Mutating a nanobody against a putative mannose-6-phosphate isomerase

Target, a putative mannose-6-phosphate isomerase (possibly one domain of it): MAKVIRPWGWYENLSSGAGYLIKKLYVIAGERLSLQLHKHRSEHWIIIRGTGTIELDGESKPIKAHDHIIIPVGTSHRVTATEQDLVILELQEGEMLAEEDIIRLEDDYGRK

Starting nanobody, numbered sequentially along the chain: QVQLVETGGGLVQPGGSLKLSCAASGSDFIFYPMGWYRQAPGKQRELVATMFYNGYVLSEDSVKGRFTISRDNAKNTVYLQMNSLKPEDTAVYYCNAFSSSSDYPEYWGQGTQVTVSS

In silico complex, binder last:
């Protein structure tokens, strides 16, 4: 699987089929993803390892290994890796599983 | 204006070595991640190696042990030391970098040709 480099780390597409896509995200300690939402998919995140925080619709909470986070369609979300690199298994489910369904609300890296 | 300038490409025999250099110019910003991709004729561009600000290095398996990425932060310059070169390493090598400005724009160089043949 090819790794896709981003300013915060990288991701790999692990598996896909009708209506789903599975990715692994690697978020470098101290970095965060853009604050974003999706109109055509939901996501489930399982934290494989590391520590961080998640923002969901404006509310922040800590996350750690083995936490499961459900991100419904239209929910704004952003994860931040804190002291340790954060490794996340991401399941996307929906009718449109493409990067075009990313609506960035805030981005430390200039990608709106 | 920011430009990424690659140097160090050329013709080399199998088993030989080259050191590529890429300098970011036109800005006072720090660049990270910063690294290298390559594209052989008729193939898709592929990651070779990149280095993140904290020093973490991501390399493709086919070059591990042969290629070493390093950088000089003061010069915004990344290097690729390529050893034990094989004909399959023949490609245009492109520098890729993200600026540390508030919008973290991505930049690509024009590429430098590496040719490994006897």
């Amino acid at each position: 699987m090819a790794k896709v480099i981003r300013p915060w780390g990288w991701y790999e597409n692990l598996s896909s089929g009708a209506g789903y896509l599975i990715k692994k995200l690697y978020v470098i300690a101290g970095e965060r993803l853009s604050l974003q939402l999706h109109k055509h998919r939901s996501e489930h995140w399982i934290i494989i390892r590391g520590t961080g925080t998640i923002e969901l619709d404006g509310e922040s909470k800590p996350i750690k290994a083995h936490d499961h986070i459900i991100i419904p369609v239209g929910t704004s979300h952003r994860v931040t890796a804190t002291e340790q690199d954060l490794v996340i298994l991401e399941l996307q489910e929906g009718e449109m599983l493409a990067e075009e369904d990313i609506i960035r609300l805030e981005d430390d890296y200039g990608r709106k | 204006q920011v430009q990424l300038v690659e140097t160090g490409g050329g013709l080399v025999q199998p088993g030989g070595s080259l050191k590529l250099s890429c300098a970011a110019s036109g800005s006072d910003f720090i660049f990270y991640p910063m690294g290298w991709y390559r594209q052989a004729p008729g193939k898709q561009r592929e990651l070779v190696a990149t280095m993140f600000y904290n020093g973490y290095v991501l390399s493709e398996d086919s070059v591990k042990g042969r290629f070493t990425i390093s950088r000089d932060n003061a010069k915004n310059t990344v290097y690729l030391q390529m050893n034990s070169l094989k004909p399959e390493d023949t490609a245009v090598y492109y520098c890729n970098a993200f600026s540390s400005s508030s919008d973290y724009p991505e930049y690509w160089g024009q590429g430098t040709q590496v040719t490994v043949s006897s």

Structures and outcomes here were computed rather than measured, with each mutation's effect inferred from how the predicted interface was rated.

Step 1. The first mutations were F52L+N54L+F98R. In CDR2, F52 lay against the target's I5, G9, W10 and I28, while N54 grazed its I28. F98 in CDR3 covered the target's I5 and P7. The variant was predicted to bind far worse, and no reliable pose emerged. Removing both aromatic rings and bringing a charge to a nonpolar patch were plausible causes, though their effects could not be separated.

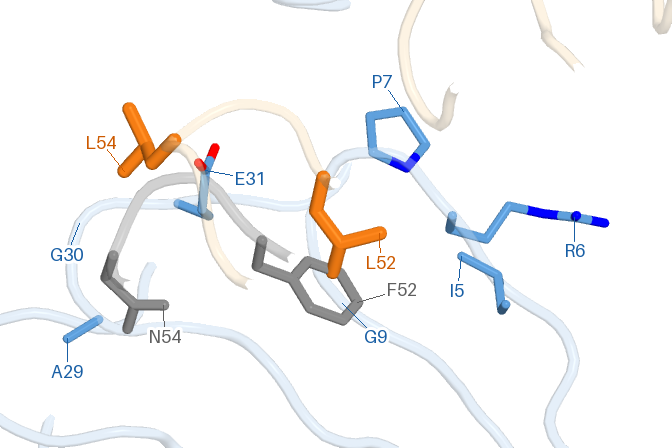
F52L and N54L near the target's I5, P7, G9 and E31, with old side chains in gray, new ones in orange and target residues in blue. Only one of the repeated predictions is pictured each time, with dashes for its possible hydrogen bonds; a bond that most other predictions lack is treated as absent in the text.

Step 2. P33D+D103S+P105T was also made on the starting nanobody. P33 in CDR1 rested on the target's P7. In CDR3, D103 shared a backbone hydrogen bond with the target's G110, and P105 had no consistent contact. The modelled interface deteriorated severely, leaving the binder's position uncertain. Aspartate is a poor partner for a nonpolar proline ring, and losing two prolines may also have loosened the loops.

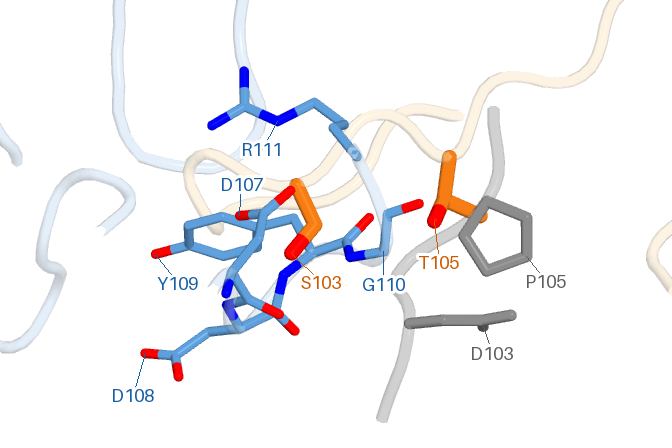
D103S and P105T beside target residues D107 to R111, with the variant laid onto the earlier pose.

Step 3. Next came N54R+Y56R+F98M. N54 only skimmed the target's I28, and its CDR2 neighbor Y56 lightly touched the target's W10 and Y26, whereas F98 sat against I5 and P7. This combination was predicted to strengthen binding and became the working design. R54 formed a salt bridge with the target's E31, and R56 formed one with D85 while leaning on I28. M98 made only light contact with the target's I5, R6 and P7. The gain probably came from long, positive side chains reaching acidic groups, although no mutation was tested alone.

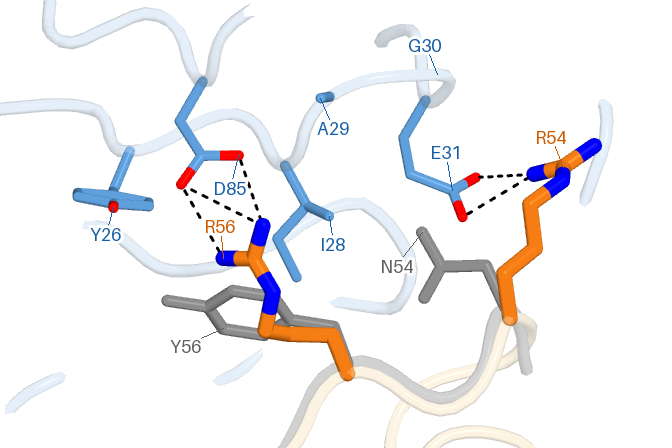
Y56R and N54R near the target's I28, E31 and D85, with the old binder laid onto the new pose.

Step 4. F52G removed the side chain that contacted the target's I5, G9, W10 and I28. It was predicted to destabilize the complex greatly, and the binder could no longer be placed with confidence. Because this was a single mutation, it pointed directly to position 52 as an anchor. Glycine presumably left the hydrophobic patch uncovered and made CDR2 more flexible.

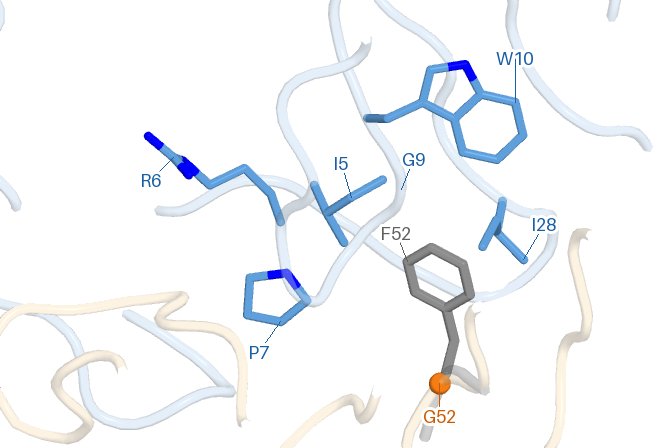
F52G near the target's I5, G9, W10 and I28, with the variant laid onto the earlier pose.

Step 5. T50M changed a CDR2 threonine that sat against the target's I5. Predicted binding was essentially unchanged, so the working design kept T50. The methionine only brushed I5, suggesting that its extra length found nothing useful to fill.

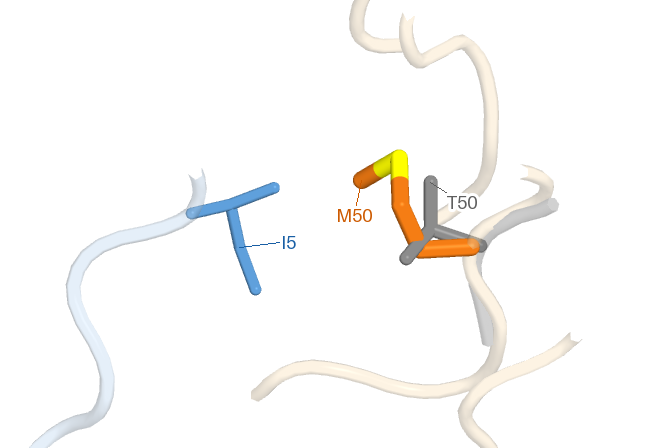
T50M next to the target's I5.

Step 6. F52L+Y53R+L58F altered CDR2 in three places. F52 spanned the target's I5, G9, W10 and I28, Y53 just reached its E31, and L58 lay against its K3 and W10. The variant ranked far worse. R53 gained a salt bridge with the target's E31 and contact with Y109, and F58 kept the leucine's partners, but L52 retained only I28. The binder's S101 also gained a backbone hydrogen bond to the target's Y109, while its Y104 lost contact with R111. The new polar contacts apparently could not make up for poorer coverage at position 52.

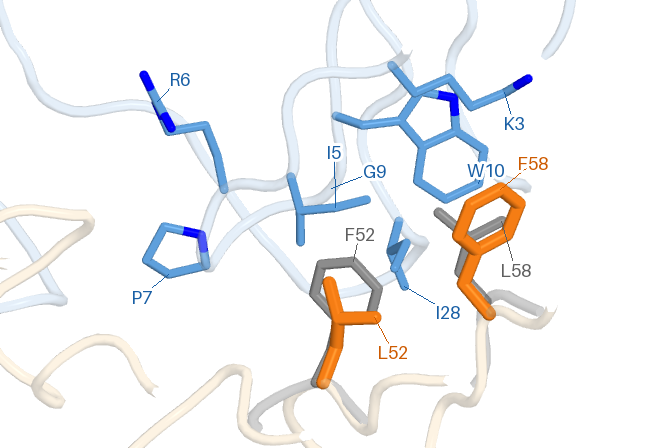
F52L and L58F with the target's K3, I5, W10 and I28.

Step 7. Y32I replaced a CDR1 tyrosine that had marginal contact with the target's P7. It ranked about level with the working design and was not kept. I32 had no persistent partner on the target, so the tyrosine ring had probably contributed little.

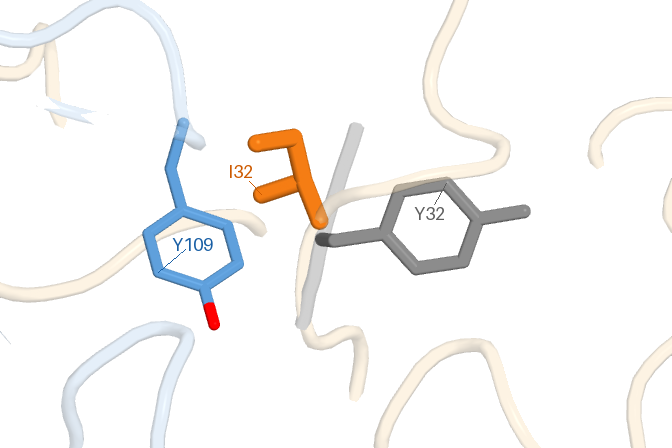
Y32I shown with the target's Y109.

Step 8. Y32A+F52W+S102E touched every CDR. Y32 grazed the target's P7, F52 covered its I5, G9, W10 and I28, and S102 in CDR3 skimmed its G110, R111 and K112. The modelled interface improved, and all three mutations entered the working design. The pose shifted, with A32 settling against the target's P7 and the binder's F29 against R111. W52 kept the phenylalanine's contacts and added hydrogen bonding to the target backbone at R6 and P7, which tryptophan's ring NH makes possible. E102 formed salt bridges with the target's R6 and R104, hydrogen bonded to W8, S34 and D107, and lay against P7. These interactions likely outweighed having both E102 and the binder's D103 near the target's negative D107, but the credit could not be divided among the mutations.

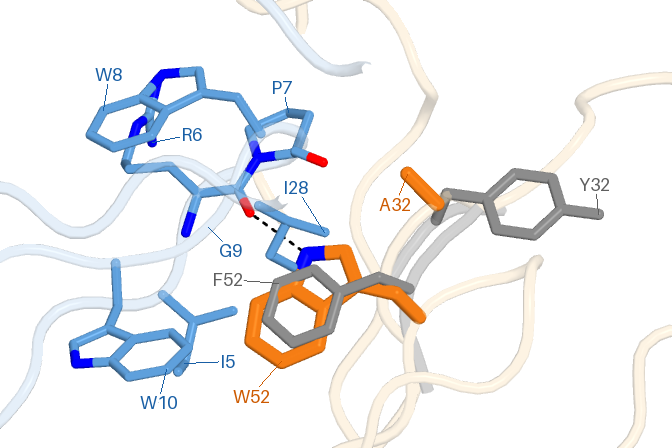
F52W and Y32A beside target residues I5 to W10 and I28.

Step 9. In R54P+R56A+S99L, the arginines being replaced bridged to the target's E31 and D85 respectively, and S99 in CDR3 lightly touched its P7. Predicted binding weakened sharply. Both salt bridges disappeared, although A56 still contacted the target's I28, and L99 did no more than brush P7. Elsewhere, the binder's E102 lost its bridge to the target's R6, and F29 and A32 lost contacts while Y53 gained one with I28. The missing charge pairs were a likely cause, and proline may also have distorted CDR2.

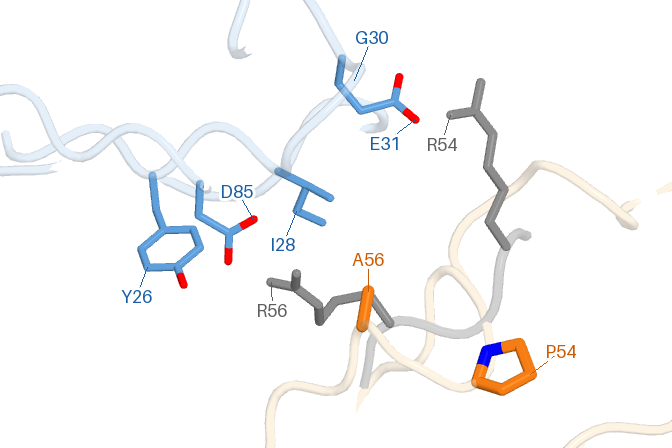
R56A and R54P near the target's I28, E31 and D85.

Step 10. A32Q+R56T+L58K followed. A32 rested on the target's P7, R56 engaged its I28 and D85, and L58 contacted its K3 and W10. The result ranked far below the working design and had no dependable pose. Threonine could not form the salt bridge to D85, and lysine would have put a positive charge near the target's K3. Either might have contributed, as might the bulkier residue at 32.

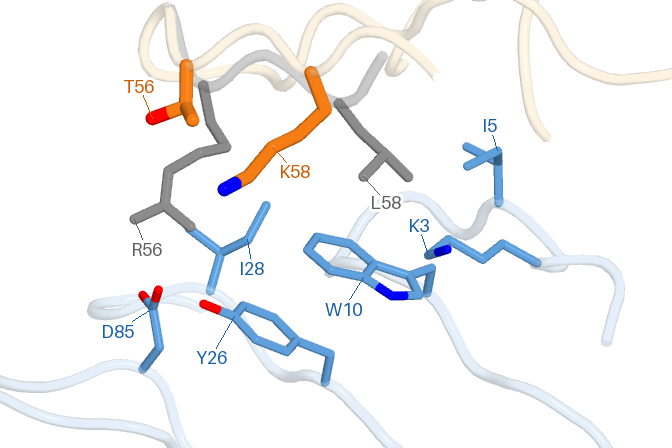
R56T and L58K near the target's K3, W10, I28 and D85, with the variant laid onto the earlier pose.

Step 11. T50R returned to the threonine beside the target's I5. This mutation alone was predicted to weaken binding drastically, and no convincing pose was found. Methionine had been tolerated here in an earlier design, so length alone was an unlikely explanation. More probably, arginine's bulky charged tip could not be buried against isoleucine.

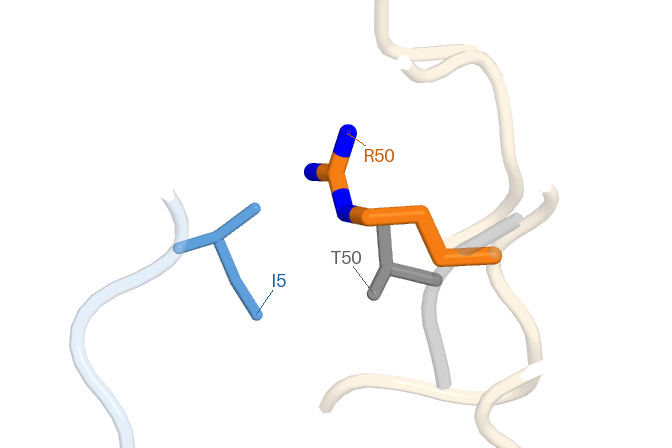
T50R beside the target's I5.

Step 12. D28W+W52M+S100A was tried next. The binder's D28 in CDR1 grazed the target's K112, and W52 covered the patch around I5 and W10 while bonding to the backbone of R6 and P7. S100 in CDR3 touched the target's Y109 and hydrogen bonded to its G110 backbone. The complex was predicted to be much less stable, with the binder's placement unresolved. Methionine lacks tryptophan's flat ring and NH, and alanine lacks serine's hydroxyl, so both CDR2 and CDR3 may have lost their grip.

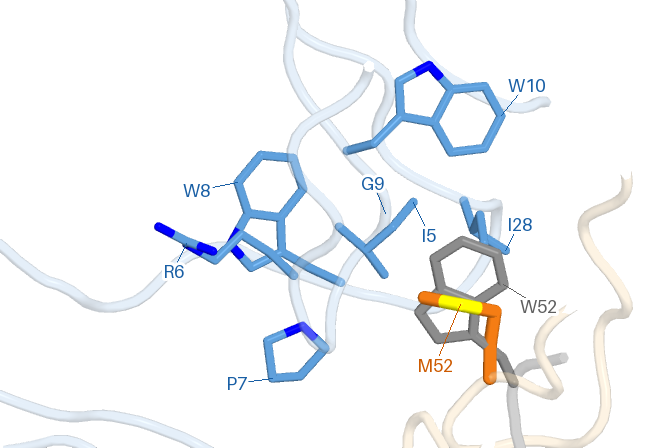
W52M with target residues I5 to W10 and I28.

Step 13. R54T+S99L+S100V changed the arginine paired with the target's E31, the serine skimming its P7, and the serine contacting its Y109 and G110. The modelled interface deteriorated greatly. T54 hardly reached E31 and L99 had no stable partner. V100 did fit against the target's P7, Y109 and G110, with a backbone hydrogen bond to G110, and the binder's W52 and Y104 gained contacts too. However, E102 lost its hold on the target's R6 and P7, and F29 left R111. Added nonpolar contact seemed a poor trade for the lost salt bridges.

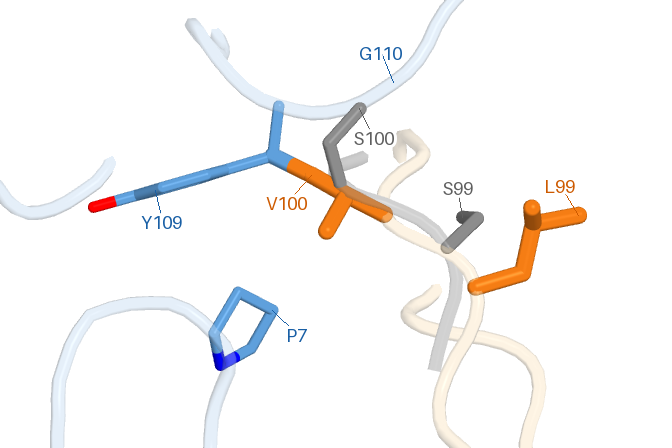
S100V and S99L near the target's P7, Y109 and G110.

Step 14. S100V was then made alone, on the serine that touched the target's Y109 and bonded to its G110 backbone. It was predicted to bind worse, though by less than the triple mutant. V100 merely brushed Y109, and the hydrogen bond was gone. W52 gained contact with the target's P7, but E102 again lost R6 and P7, and F29 again lost R111. This suggested that the serine helped hold CDR3 where E102 could reach its partners.

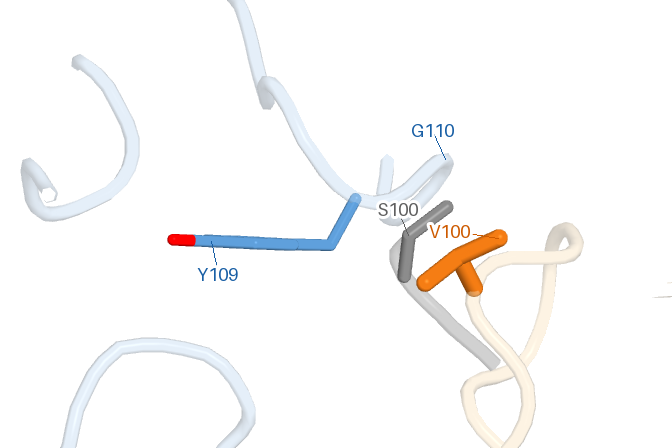
S100V beside the target's Y109 and G110.

Step 15. D103L replaced the CDR3 aspartate that sat close to the target's D107, a like charge. The mutation was predicted to stabilize the complex and joined the working design. L103 lay against the target's R104 and D107 and hydrogen bonded to D107 through its own backbone. Removing the repulsion probably let the loop settle closer, with leucine adding contact surface.

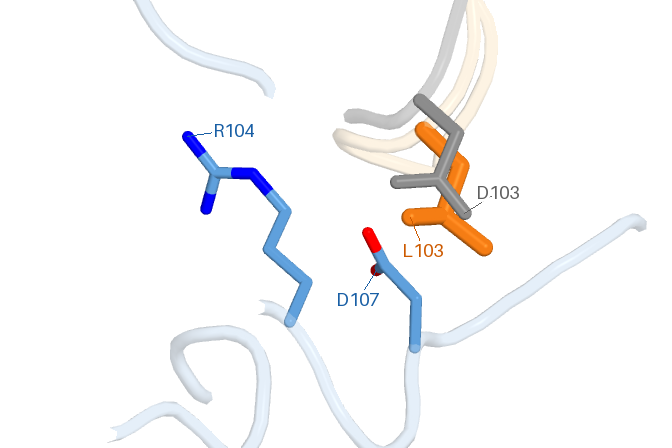
D103L next to the target's R104 and D107.

Step 16. In R56L+S101D+E102L, R56 had been engaging the target's I28 and D85. S101 hydrogen bonded to the target's D107 and D108 backbone and touched Y109, while E102 held the network around R6, W8, S34 and R104. The variant ranked much worse. In a shifted pose, L56 kept only I28, D101 had no lasting contact, L102 just grazed the target's Y109 and G110, and L103 came away from R104 and D107. The leucines could not replace the salt bridges, and D101 was probably repelled by the target's aspartates.

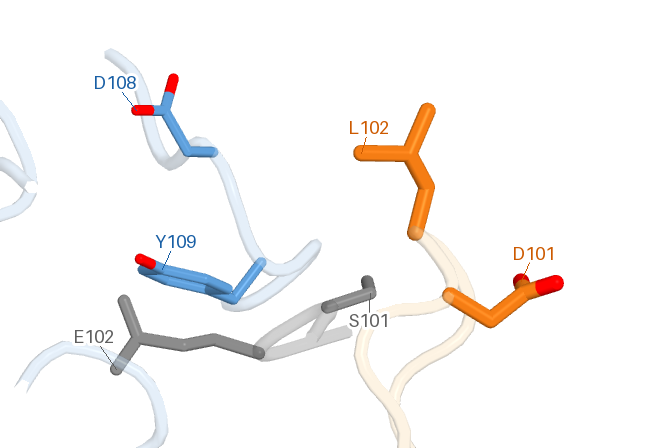
E102L and S101D near the target's D108 and Y109, with the old binder laid onto the new pose.

Step 17. W52F+S99G+S101D changed the tryptophan over the target's I5, G9, W10 and I28, the serine grazing its P7, and the serine contacting its D107, D108 and Y109. Binding was predicted to weaken. F52 kept the nonpolar contacts but lost the hydrogen bonding to the target backbone, and neither G99 nor D101 made steady contact. The pose moved, separating the binder's A32, M98 and E102 from the target's P7, I5 and R6, respectively. Phenylalanine had been workable earlier, so the acid at 101 or the flexible glycine may have shared responsibility.

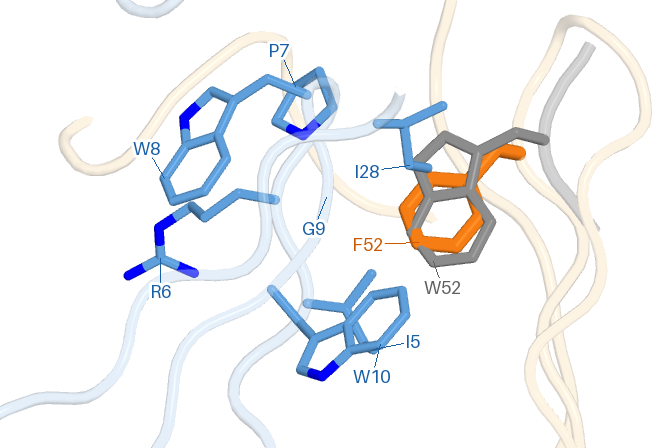
W52F beside target residues I5 to W10 and I28.

The best design overall came from step 15 and carried Y32A+F52W+N54R+Y56R+F98M+S102E+D103L. It ranked far better than the starting nanobody and had a confidently predicted interface.

Final sequence: QVQLVETGGGLVQPGGSLKLSCAASGSDFIFAPMGWYRQAPGKQRELVATMWYRGRVLSEDSVKGRFTISRDNAKNTVYLQMNSLKPEDTAVYYCNAMSSSELYPEYWGQGTQVTVSS

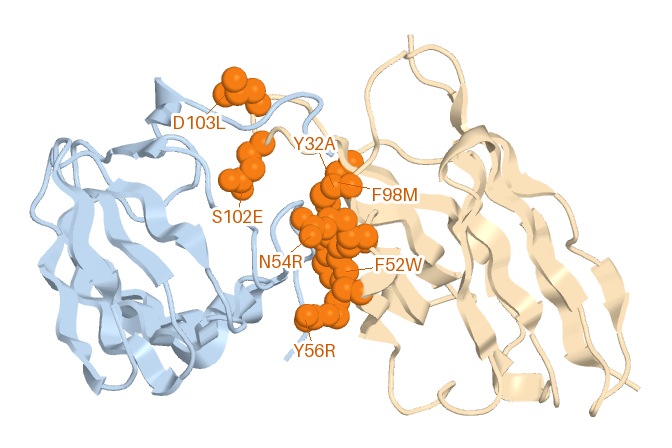
The whole final complex, with the target in pale blue, the binder in pale orange and side chains that differ from the start as orange spheres.

Against this target, the predictions favored a large aromatic at binder position 52, covering the target's I5, G9, W10 and I28. Tryptophan could also bond to the nearby backbone, whereas every variant with glycine, leucine or methionine there ranked far worse. Around it, the binder's A32, P33, L47, T50 and M98 gave the target's I5 and P7 uncharged partners, and L58 covered K3 and W10. Charge was best kept out of this area, most clearly at position 50.

At the CDR2 edge, the predictions favored arginine at 56, facing the target's D85. Arginine at 54 reached the target's E31 in earlier designs, though that bridge was not among the final model's firm contacts. In CDR3, they favored serines at 100 and 101 for hydrogen bonding to the target's D107 to G110 stretch, glutamate at 102 for its R6 and R104, and leucine at 103. The things to avoid were acids at 101 or 103, near the target's aspartates, and nonpolar replacements for the polar side chains at 56, 100 and 102, although only 100 and 103 among these were tested singly.